# A nanobody on a MarR-type domain: reading an interface edit by edit

The target was an HTH marR-type domain-containing protein from Geobacteraceae. Proteins of this family are typically bacterial transcription regulators that bind DNA. The binder was a nanobody, a single antibody domain that makes contact mainly through three loops, CDR1, CDR2 and CDR3. All structures and outcomes below were computed, not measured, so whether any of these designs truly binds is unknown.

Target sequence: MEILHSGNMNDTIKKNIDAKTERQARELMLRMARIIESIIIPGKHPLPDLAVTPREINVMLLLGDKGETTMTELAAAIDAPLSTVTRIADKLERKGLILRSRSDRDRRIVVVAASEKGQMLHNSMREHQLAVSHKMLELLGHDEREVFLGLMAKMANGLGEVNR

Starting nanobody, the first parent sequence: QVQLQESGGGLVQPGGSLRLSCTASESSFSINSMGWYRQISGKERELVARIYNWFGVTDYSDSVKGRFTITRDNTKNTVYLQMNSLKRGDTAVYYCNAILSVGLLAVEIWGQGTQVTVSS

In silico complex, binder last:
């Protein structure tokens, strides 16, 4: 438990993990990687052509979900310095995916929102994620789905506490 | 902004060797795997070799097993394809490929391609 709280699950943790658990962890990582191969966004989708980075994708998902956001709120949400968020916003604005303006209530505050193009991209990404979720569940019987969702919830709750 | 830069293609005689390189322009911890595909004239693009970011797990097409080796230098975000015992049937445009992931979103990034020609 204490080793896991360090947040480094690679080199230093291996000393204390038994061989079976290490084998299972490696298998989990490989199976997750193969699932990723099976859910690649189609080439017709605009995301691949826009060449956005993983952080830019996260920003677009956040803005599409939340709507207009201050730069400070966005920085907190992605756990990054304001300078990093500003660089991401510059890139996304050049790609036509976001709009920046100053708050009507306080002109010192910069606000960010998805553009029309950005909102369309966000919606298409969420539709793909939902379609993937449907396909994954269709591979499982009814009872298996309940077990699967329960195990996912258990891991999500536990990992949230480890990161605290 | 993730871009793949390929190098190492060229002309070689049957039985010869080439080494392809591909470097991702940014370090990304979300890279799921990198690999090489090829397109033989008149055919669809096909997998040649892939390496997963964890534990060095690799996949090869049956046509290249034992002749080609994919490796990765994590310090440079670079994958290499060592191609030995080249045959005329290996003539193709070779494309570097990377798969990135964010949650249940996976994005495929392609290089520009590099020509490998096996001819006497």
């Amino acid at each position: 438990m204490e080793i896991l709280h360090s947040g480094n699950m690679n080199d230093t943790i291996k000393k204390n993990i038994d061989a079976k658990t290490e084998r299972q962890a490696r298998e989990l990582m490989l199976r997750m990687a193969r699932i990723i191969e099976s859910i690649i966004i189609p080439g017709k989708h605009p995301l691949p052509d826009l060449a956005v980075t993983p952080r830019e994708i996260n920003v677009m998902l956040l803005l599409g979900d939340k709507g207009e956001t201050t730069m400070t709120e966005l920085a907190a949400a992605i756990d990054a310095p304001l300078s990093t968020v500003t660089r991401i916003a510059d890139k996304l604005e050049r790609k036509g995916l976001i709009l920046r303006s100053r708050s009507d209530r306080d002109r010192r505050i910069v606000v960010v929102a998805a553009s029309e193009k950005g909102q369309m991209l966000h919606n298409s990404m969420r539709e793909h994620q939902l379609a993937v979720s449907h396909k994954m569940l269709e591979l499982l019987g009814h009872d298996e789905r309940e077990v699967f969702l329960g195990l996912m919830a258990k891991m999500a709750n536990g990992l949230g506490e480890v990161n605290r | 902004q993730v871009q793949l830069q390929e190098s190492g293609g060229g002309l070689v005689q049957p039985g010869g060797s080439l080494r392809l390189s591909c470097t991702a322009s940014e370090s990304s911890f979300s890279i799921n795997s990198m690999g090489w595909y090829r397109q033989i004239s008149g055919k669809e693009r096909e997998l040649v070799a892939r390496i997963y970011n964890w534990f060095g797990v690799t996949d090869y097409s049956d046509s290249v097993k034992g002749r080609f080796t994919i490796t990765r230098d994590n310090t440079k975000n670079t994958v290499y394809l060592q191609m030995n015992s080249l045959k005329r049937g290996d003539t193709a445009v070779y494309y570097c490929n990377a798969i990135l992931s964010v949650g249940l979103l996976a994005v495929e990034i392609w290089g520009q391609g590099t020509q490998v020609t096996v001819s006497s």

Residues are numbered sequentially along each chain, not by an antibody scheme. Each mutant was compared with the parent sequence, meaning the best design so far, and replaced it only when predicted to bind better.

## The site and its charged patch

The target's site was largely nonpolar. One helix offered M29, L30, A33 and I36, with the charged R34 and E37 beside them. Next came the loop I39 to I41, then a stretch from L47 to L61 that included P54 and I57. A later helix added M125, H128, Q129 and V132. The binder's CDR2 lay near the charged pair, while its CDR3 crossed the nonpolar ground.

The first mutant carried three edits: Y to R at position 52, D to E at position 59, and S to V at position 101. In the parent sequence, the binder's Y52 packed against the target's A33, R34 and E37 and hydrogen-bonded to the latter two. D59 formed a salt bridge with R34 but sat near the like charge of E37, and S101 packed on I36. Under these edits, the affinity of this binder was predicted to move sharply downward, and the parent sequence stayed. The model could not settle on a placement for the mutant, so there were no new contacts to read. One plausible factor is that R52 brought a positive charge towards the target's R34, though the three edits were not separated.

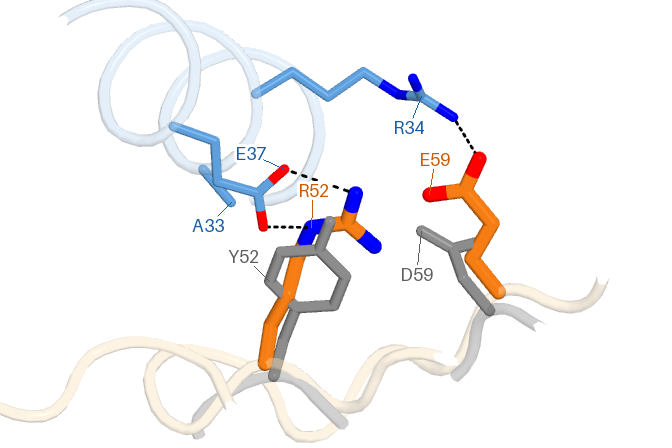
Y to R at position 52 and D to E at position 59, with the old side chains in gray, the new ones in orange, and the target's A33, R34 and E37 in blue. Throughout, dashed lines are the polar contacts of just the one model drawn; the text goes by what most predictions agree on, which may be fewer bonds.

## CDR1 and CDR3 on the nonpolar ground

The next mutant combined N to F at position 32, in CDR1, with L to F at position 100, in CDR3. N32 had packed on the target's A33 and I36 and hydrogen-bonded to the backbone of A33; L100 had no steady partner. With both edits evaluated, this binder was predicted to bind more strongly than the running best, and it became the parent sequence. F32 kept the packing on A33 and I36 without the hydrogen bond, F100 now packed on P54, and Y52 no longer packed on R34. The likely reason is that aromatic side chains offered more nonpolar surface to a nonpolar site, but the pair cannot be split.

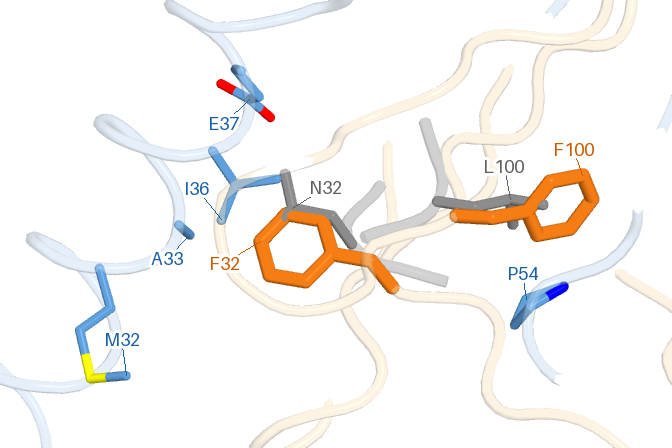
N to F at position 32 and L to F at position 100, near the target's A33, I36 and P54.

A single edit followed in CDR3: V to W at position 107, where V107 packed on the target's L47. It is this edit whose consequences for binding are reported here: binding was predicted to improve, and the mutant became the parent sequence. W107 packed on L47, P54 and I57, and its side chain hydrogen-bonded to the backbone of V52. The binder's L105 also gained contact with L47. With no other edit present, the gain belongs to tryptophan, probably because its broad ring covered more of the nonpolar surface.

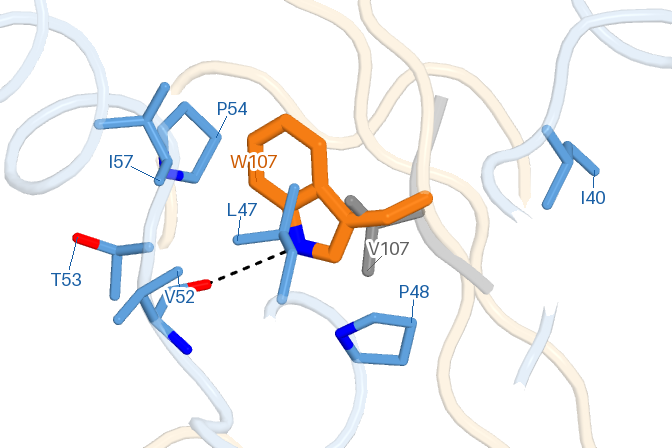
V to W at position 107, beside the target's L47, V52, P54 and I57.

## The edge of CDR1, CDR2 and the middle of CDR3

Three edits came together here: E to M at position 26, N to L at position 53, and L to I at position 104. E26 packed on the target's T53 and formed a salt bridge with K91, though E56 lay close by with a like charge. N53 had no steady contact, and L104 packed on I39, V132 and M136. Under these edits, the affinity of this binder was predicted to move downward, so the parent sequence was kept. M26 and L53 found no steady partners, while I104 packed on I39, Q129 and V132. R50 gained a salt bridge with E37, but W54 lost M29, F100 lost P54, and W107 lost its hydrogen bond. Losing the charge pairing with K91 may have contributed; the edits were not tested apart.

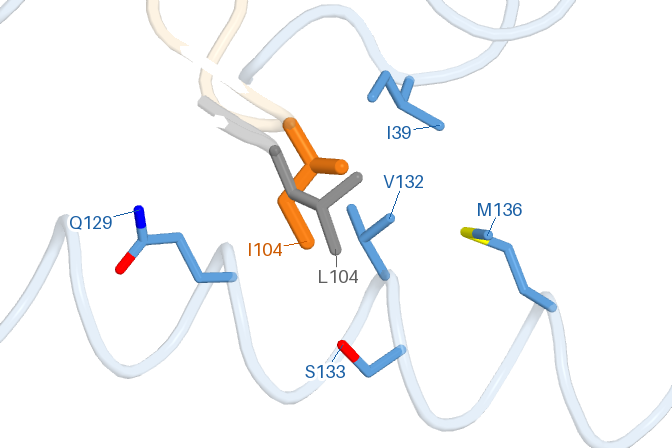
L to I at position 104, near the target's I39, Q129, V132 and M136.

Another mutant joined M to V at position 34, V to M at position 57, and V to F at position 102. M34 had no steady contact with the target, V57 packed on M29, and V102 packed on P54 and I57. With these edits evaluated, this binder was predicted to bind more strongly than the running best, and it became the parent sequence. F102 now packed on I57, N58 and L61. M57 had only light contact with L30 and A33, and V34 had none that was steady. L104 lost I39, and L105 lost L47. The larger aromatic surface of F102 is a reasonable explanation, although the other two edits may have helped.

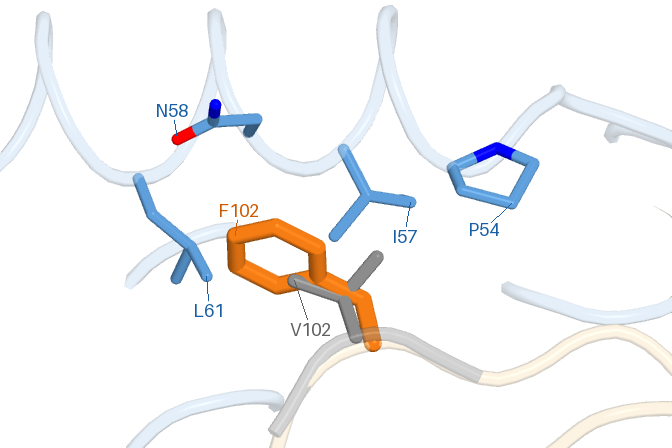
V to F at position 102, facing the target's I57, N58 and L61.

The edits in the following mutant were S to L at position 28, D to G at position 59, and S to V at position 101. S28 had no steady contact, D59 held its salt bridge with the target's R34, and S101 packed on I36. It is these three edits whose consequences for binding are reported here: binding was predicted to improve, and the mutant became the parent sequence. V101 still packed on I36, G59 made only slight contact with E2, I3 and L4, and L28 had no steady contact. The salt bridge was gone, as was Y52's hydrogen bond to R34. The listed contacts do not explain the gain, though a nonpolar valine does suit I36 better than serine.

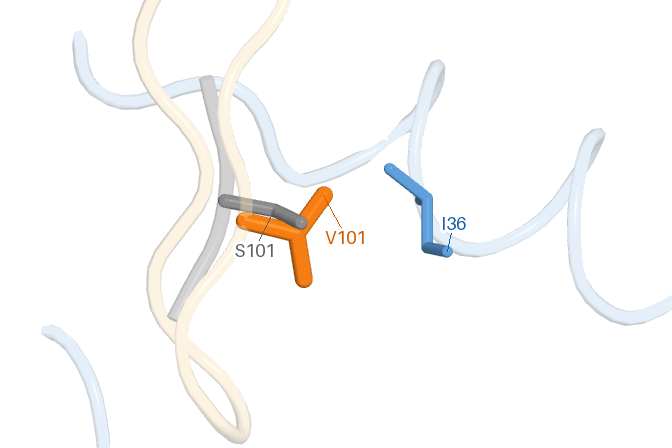
S to V at position 101, against the target's I36.

## F32, L105 and their neighbors

The mutant considered next held F to L at position 32, T to Y at position 58, and F to L at position 102. F32 packed on the target's A33 and I36, T58 paired backbone to backbone with H5, and F102 packed on I57, N58 and L61. Under these edits, the affinity of this binder was predicted to move far downward, and the parent sequence stayed. L32 kept both partners, Y58 kept its backbone bond and also packed on H5, but L102 lost L61. Elsewhere, V2 lost its backbone pairing with A51. Reduced aromatic surface at positions 32 and 102 may explain part of the drop.

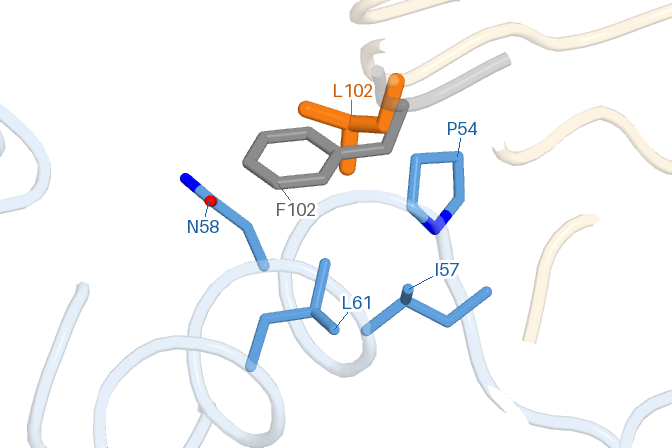
F to L at position 102, near the target's I57, N58 and L61.

Two neighbors in CDR3 were then changed: L to I at position 104 and L to F at position 105. L104 packed on the target's Q129, and L105 on M125, H128 and Q129. With both edits evaluated, this binder was predicted to bind far more weakly than the running best, and it was not carried forward. The model gave no trustworthy placement, so new contacts could not be described. Phenylalanine is bulkier than leucine and may not have fitted at position 105, but the two edits were not isolated.

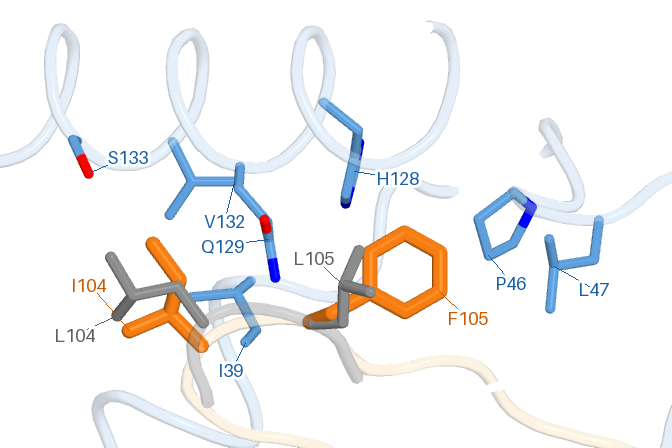
L to I at position 104 and L to F at position 105, around the target's H128 and Q129.

A further mutant combined F to M at position 32, L to T at position 105, and E to I at position 108. F32 and L105 had the partners already described, and E108 packed on the target's I40. It is these edits whose consequences for binding are reported here: binding was predicted to worsen greatly, and the parent sequence was retained. Again no dependable placement emerged. The smaller, more polar threonine was probably a poor substitute for L105, though its share of the loss is unknown.

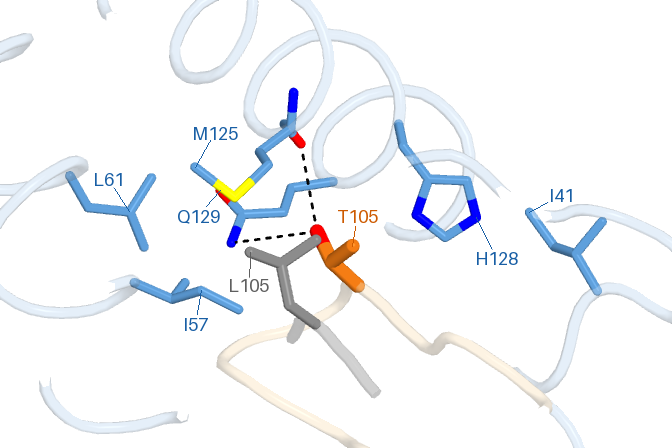
L to T at position 105, near the target's M125, H128 and Q129.

Position 32 was also edited alone, from F to P, removing the ring that packed on the target's A33 and I36. Under this edit, the affinity of this binder was predicted to move far downward, and the parent sequence remained. P32 had no steady contact, V2 no longer packed on A51, and Y52 no longer packed on E37. Here the loss can be assigned to position 32, where proline probably offered too little surface to replace the aromatic ring.

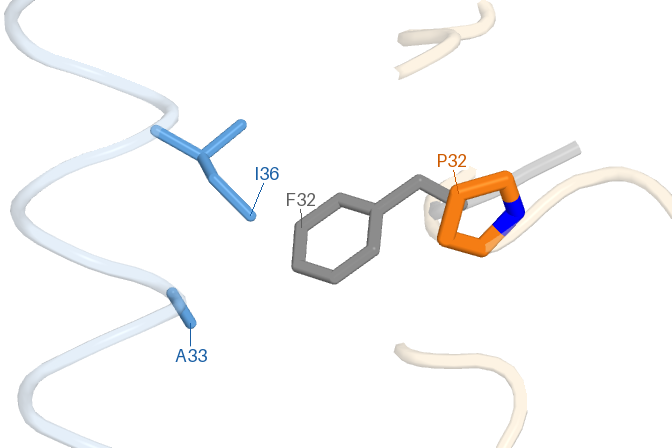
F to P at position 32, beside the target's A33 and I36.

## The later half of CDR3 and its surroundings

Two edits enlarged side chains in CDR3: A to L at position 106 and I to F at position 109. A106 packed on the target's I39 and I40 and paired backbone to backbone with I41; I109 packed on A51. With these edits evaluated, this binder was predicted to bind far more weakly than the running best, and the parent sequence stayed. The model found no reliable placement. Added bulk where the chains met closely is a likely cause, but it cannot be assigned to either position.

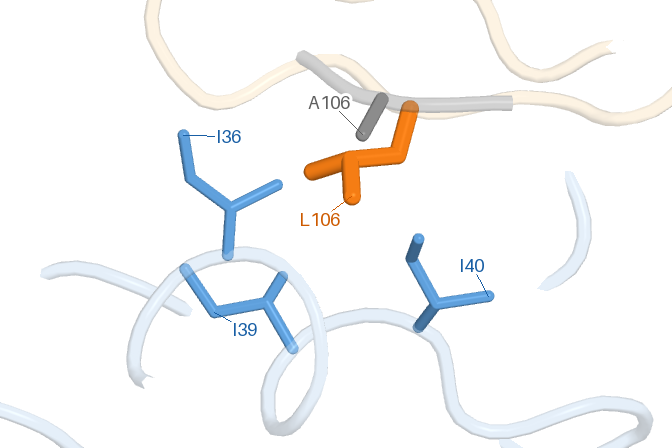
A to L at position 106, near the target's I39 and I40.

The next mutant held F to Y at position 32, T to M at position 58, and L to N at position 105. The parent residues were F32 on A33 and I36, T58 in its backbone pairing with H5, and L105 on M125, H128 and Q129. It is these edits whose consequences for binding are reported here: binding was predicted to worsen greatly, and the mutant was set aside. Y32 kept only I36, and M58 had no steady contact. The side chain of N105 hydrogen-bonded to the backbone of M125 but lost Q129. V2 lost A51, and E26 lost its salt bridge with K91. Added polarity at positions 32 and 105 may have suited this nonpolar ground poorly.

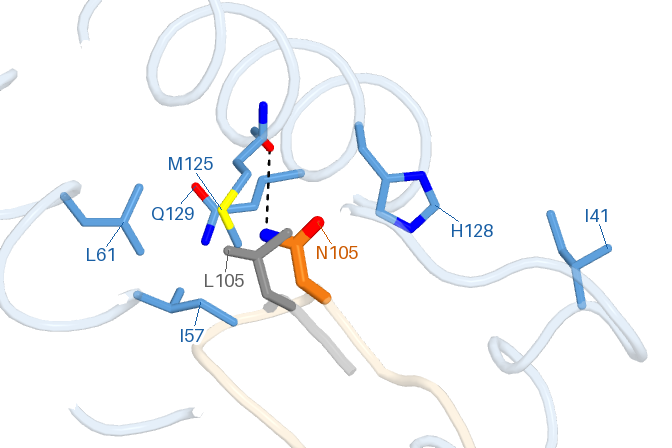
L to N at position 105, near the target's M125, H128 and Q129.

Three small residues were enlarged together: G to W at position 59, V to F at position 101, and A to V at position 106. G59 had only brushed the target's E2, I3 and L4, V101 packed on I36, and A106 packed on I39 and I40 while pairing with the backbone of I41. Under these edits, the affinity of this binder was predicted to move far downward, and the parent sequence was kept. The whole pose shifted. W59 had no steady contact, F101 still packed on I36, and V106 kept its packing, but its backbone now bonded to H128 instead of I41. R50 gained a salt bridge with E37, while V2 lost A51. The extra bulk probably displaced the binder, though which edit mattered most is unclear.

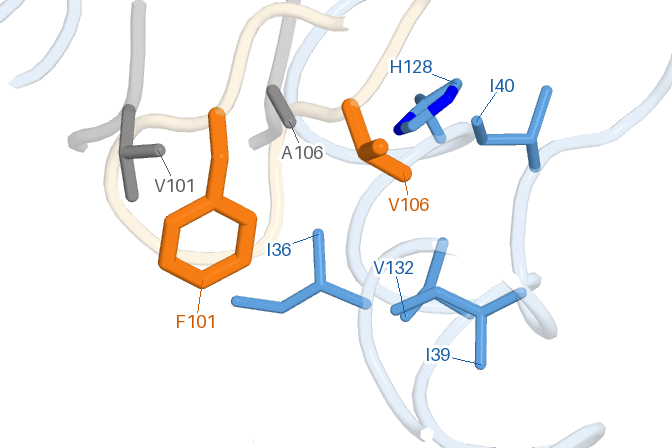
V to F at position 101 and A to V at position 106, near the target's I36, I39, I40 and H128.

Another mutant paired T to M at position 58 with W to M at position 107. T58 had its backbone bond to H5; W107 packed on L47, V52, T53, P54 and I57 and hydrogen-bonded to the backbone of V52. With both edits evaluated, this binder was predicted to bind far more weakly than the running best, and the parent sequence stayed. M107 kept only L47, and M58 paired with the backbone of L4 and packed on S6. V2 lost A51, and E26 lost K91. Methionine lacks tryptophan's broad ring and its ability to hydrogen-bond through N–H, which probably accounts for some of the loss.

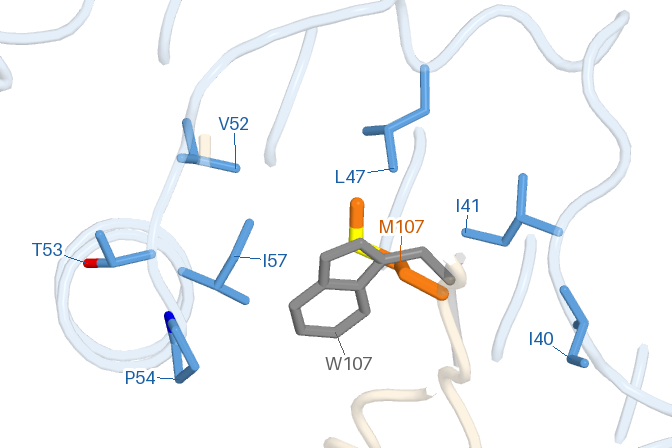
W to M at position 107, among the target's L47, V52, T53, P54 and I57.

Position 107 was edited again, from W to R, together with I to V at position 99 and L to I at position 104. I99 packed on the target's I40 and L104 on Q129, while W107 had the broad contacts just described. It is these edits whose consequences for binding are reported here: binding was predicted to worsen greatly, and the parent sequence was retained. No dependable placement was found. A positive charge on nonpolar ground is the likeliest problem, though the other edits may have contributed.

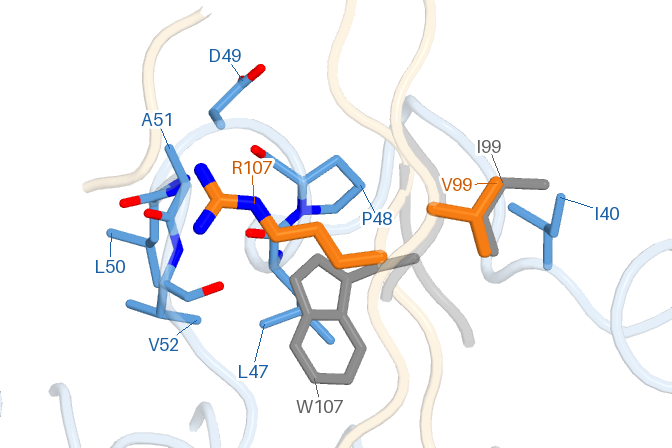
I to V at position 99 and W to R at position 107, laid onto the earlier design's pose near the target's I40, L47 and V52.

The next mutant changed G to Q at position 56, in CDR2, and L to D at position 105. G56 lightly touched the target's H5, and L105 packed on M125, H128 and Q129. Under these edits, the affinity of this binder was predicted to move far downward, and the parent sequence was kept. The model again gave no trustworthy placement. Aspartate replaced a nonpolar side chain with a charged one, a probable handicap beside M125, but the effect of Q56 was not separated.

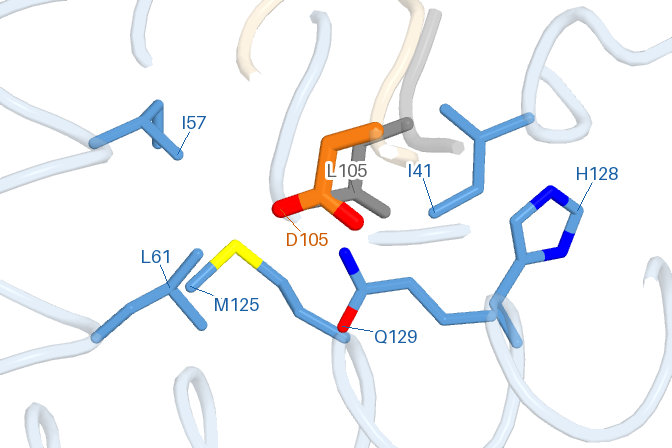
L to D at position 105, laid onto the earlier design's pose near the target's M125, H128 and Q129.

## The best design

The best design overall was the mutant that introduced L28, G59 and V101, on top of F32, V34, M57, F100, F102 and W107 from earlier rounds. It was predicted to bind far better than the starting nanobody.

Final nanobody sequence: QVQLQESGGGLVQPGGSLRLSCTASESLFSIFSVGWYRQISGKERELVARIYNWFGMTGYSDSVKGRFTITRDNTKNTVYLQMNSLKRGDTAVYYCNAIFVFGLLAWEIWGQGTQVTVSS

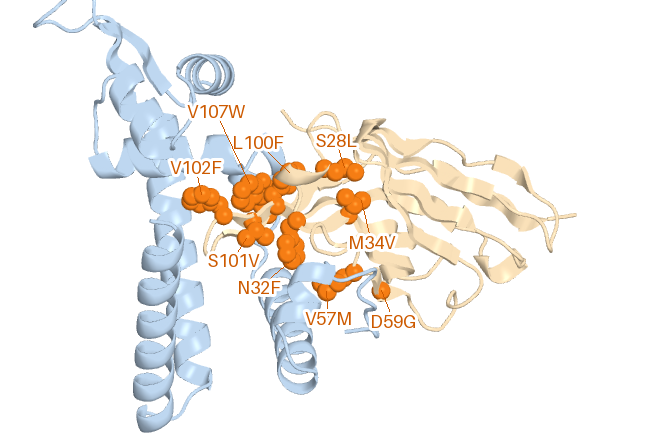
The whole final complex, with the target in pale blue, the binder in pale orange, and the side chains that differ from the start as orange spheres.

## What this target wants from a binder

The predictions favor a binder that lays nonpolar, often aromatic, side chains across the target's nonpolar ground. The clearest case is position 107, where tryptophan alone brought a predicted gain; methionine and arginine there appeared only in mutants that fared far worse. Position 32 favors phenylalanine against A33 and I36. Proline failed there by itself, while leucine, methionine and tyrosine failed in company. Phenylalanine at positions 100 and 102 arrived in improved mutants, so its benefit is likely but not isolated.

Fit matters as much as surface. Leucine at position 105 looks best kept: phenylalanine, threonine, asparagine and aspartate all appeared in far weaker mutants, though never alone. Leucine at 104 and alanine at 106 deserve similar caution, since every mutant that changed them fared worse. At position 101, valine was carried forward in one mutant but also appeared in an early failure, and phenylalanine there did not succeed.

Around the edge, the predictions favor keeping Y52 near E37 and E26 opposite K91, with the reservation that both were edited only in groups. Position 59 tolerated glycine despite the lost salt bridge, whereas glutamate and tryptophan came in failing mutants. Backbone pairings from V2 to A51, T58 to H5, and A106 to I41 also seem worth preserving. What to avoid, on this evidence, is charge or added polarity on the nonpolar ground, extra bulk where the loops sit close, and the loss of the aromatic rings at positions 32 and 107.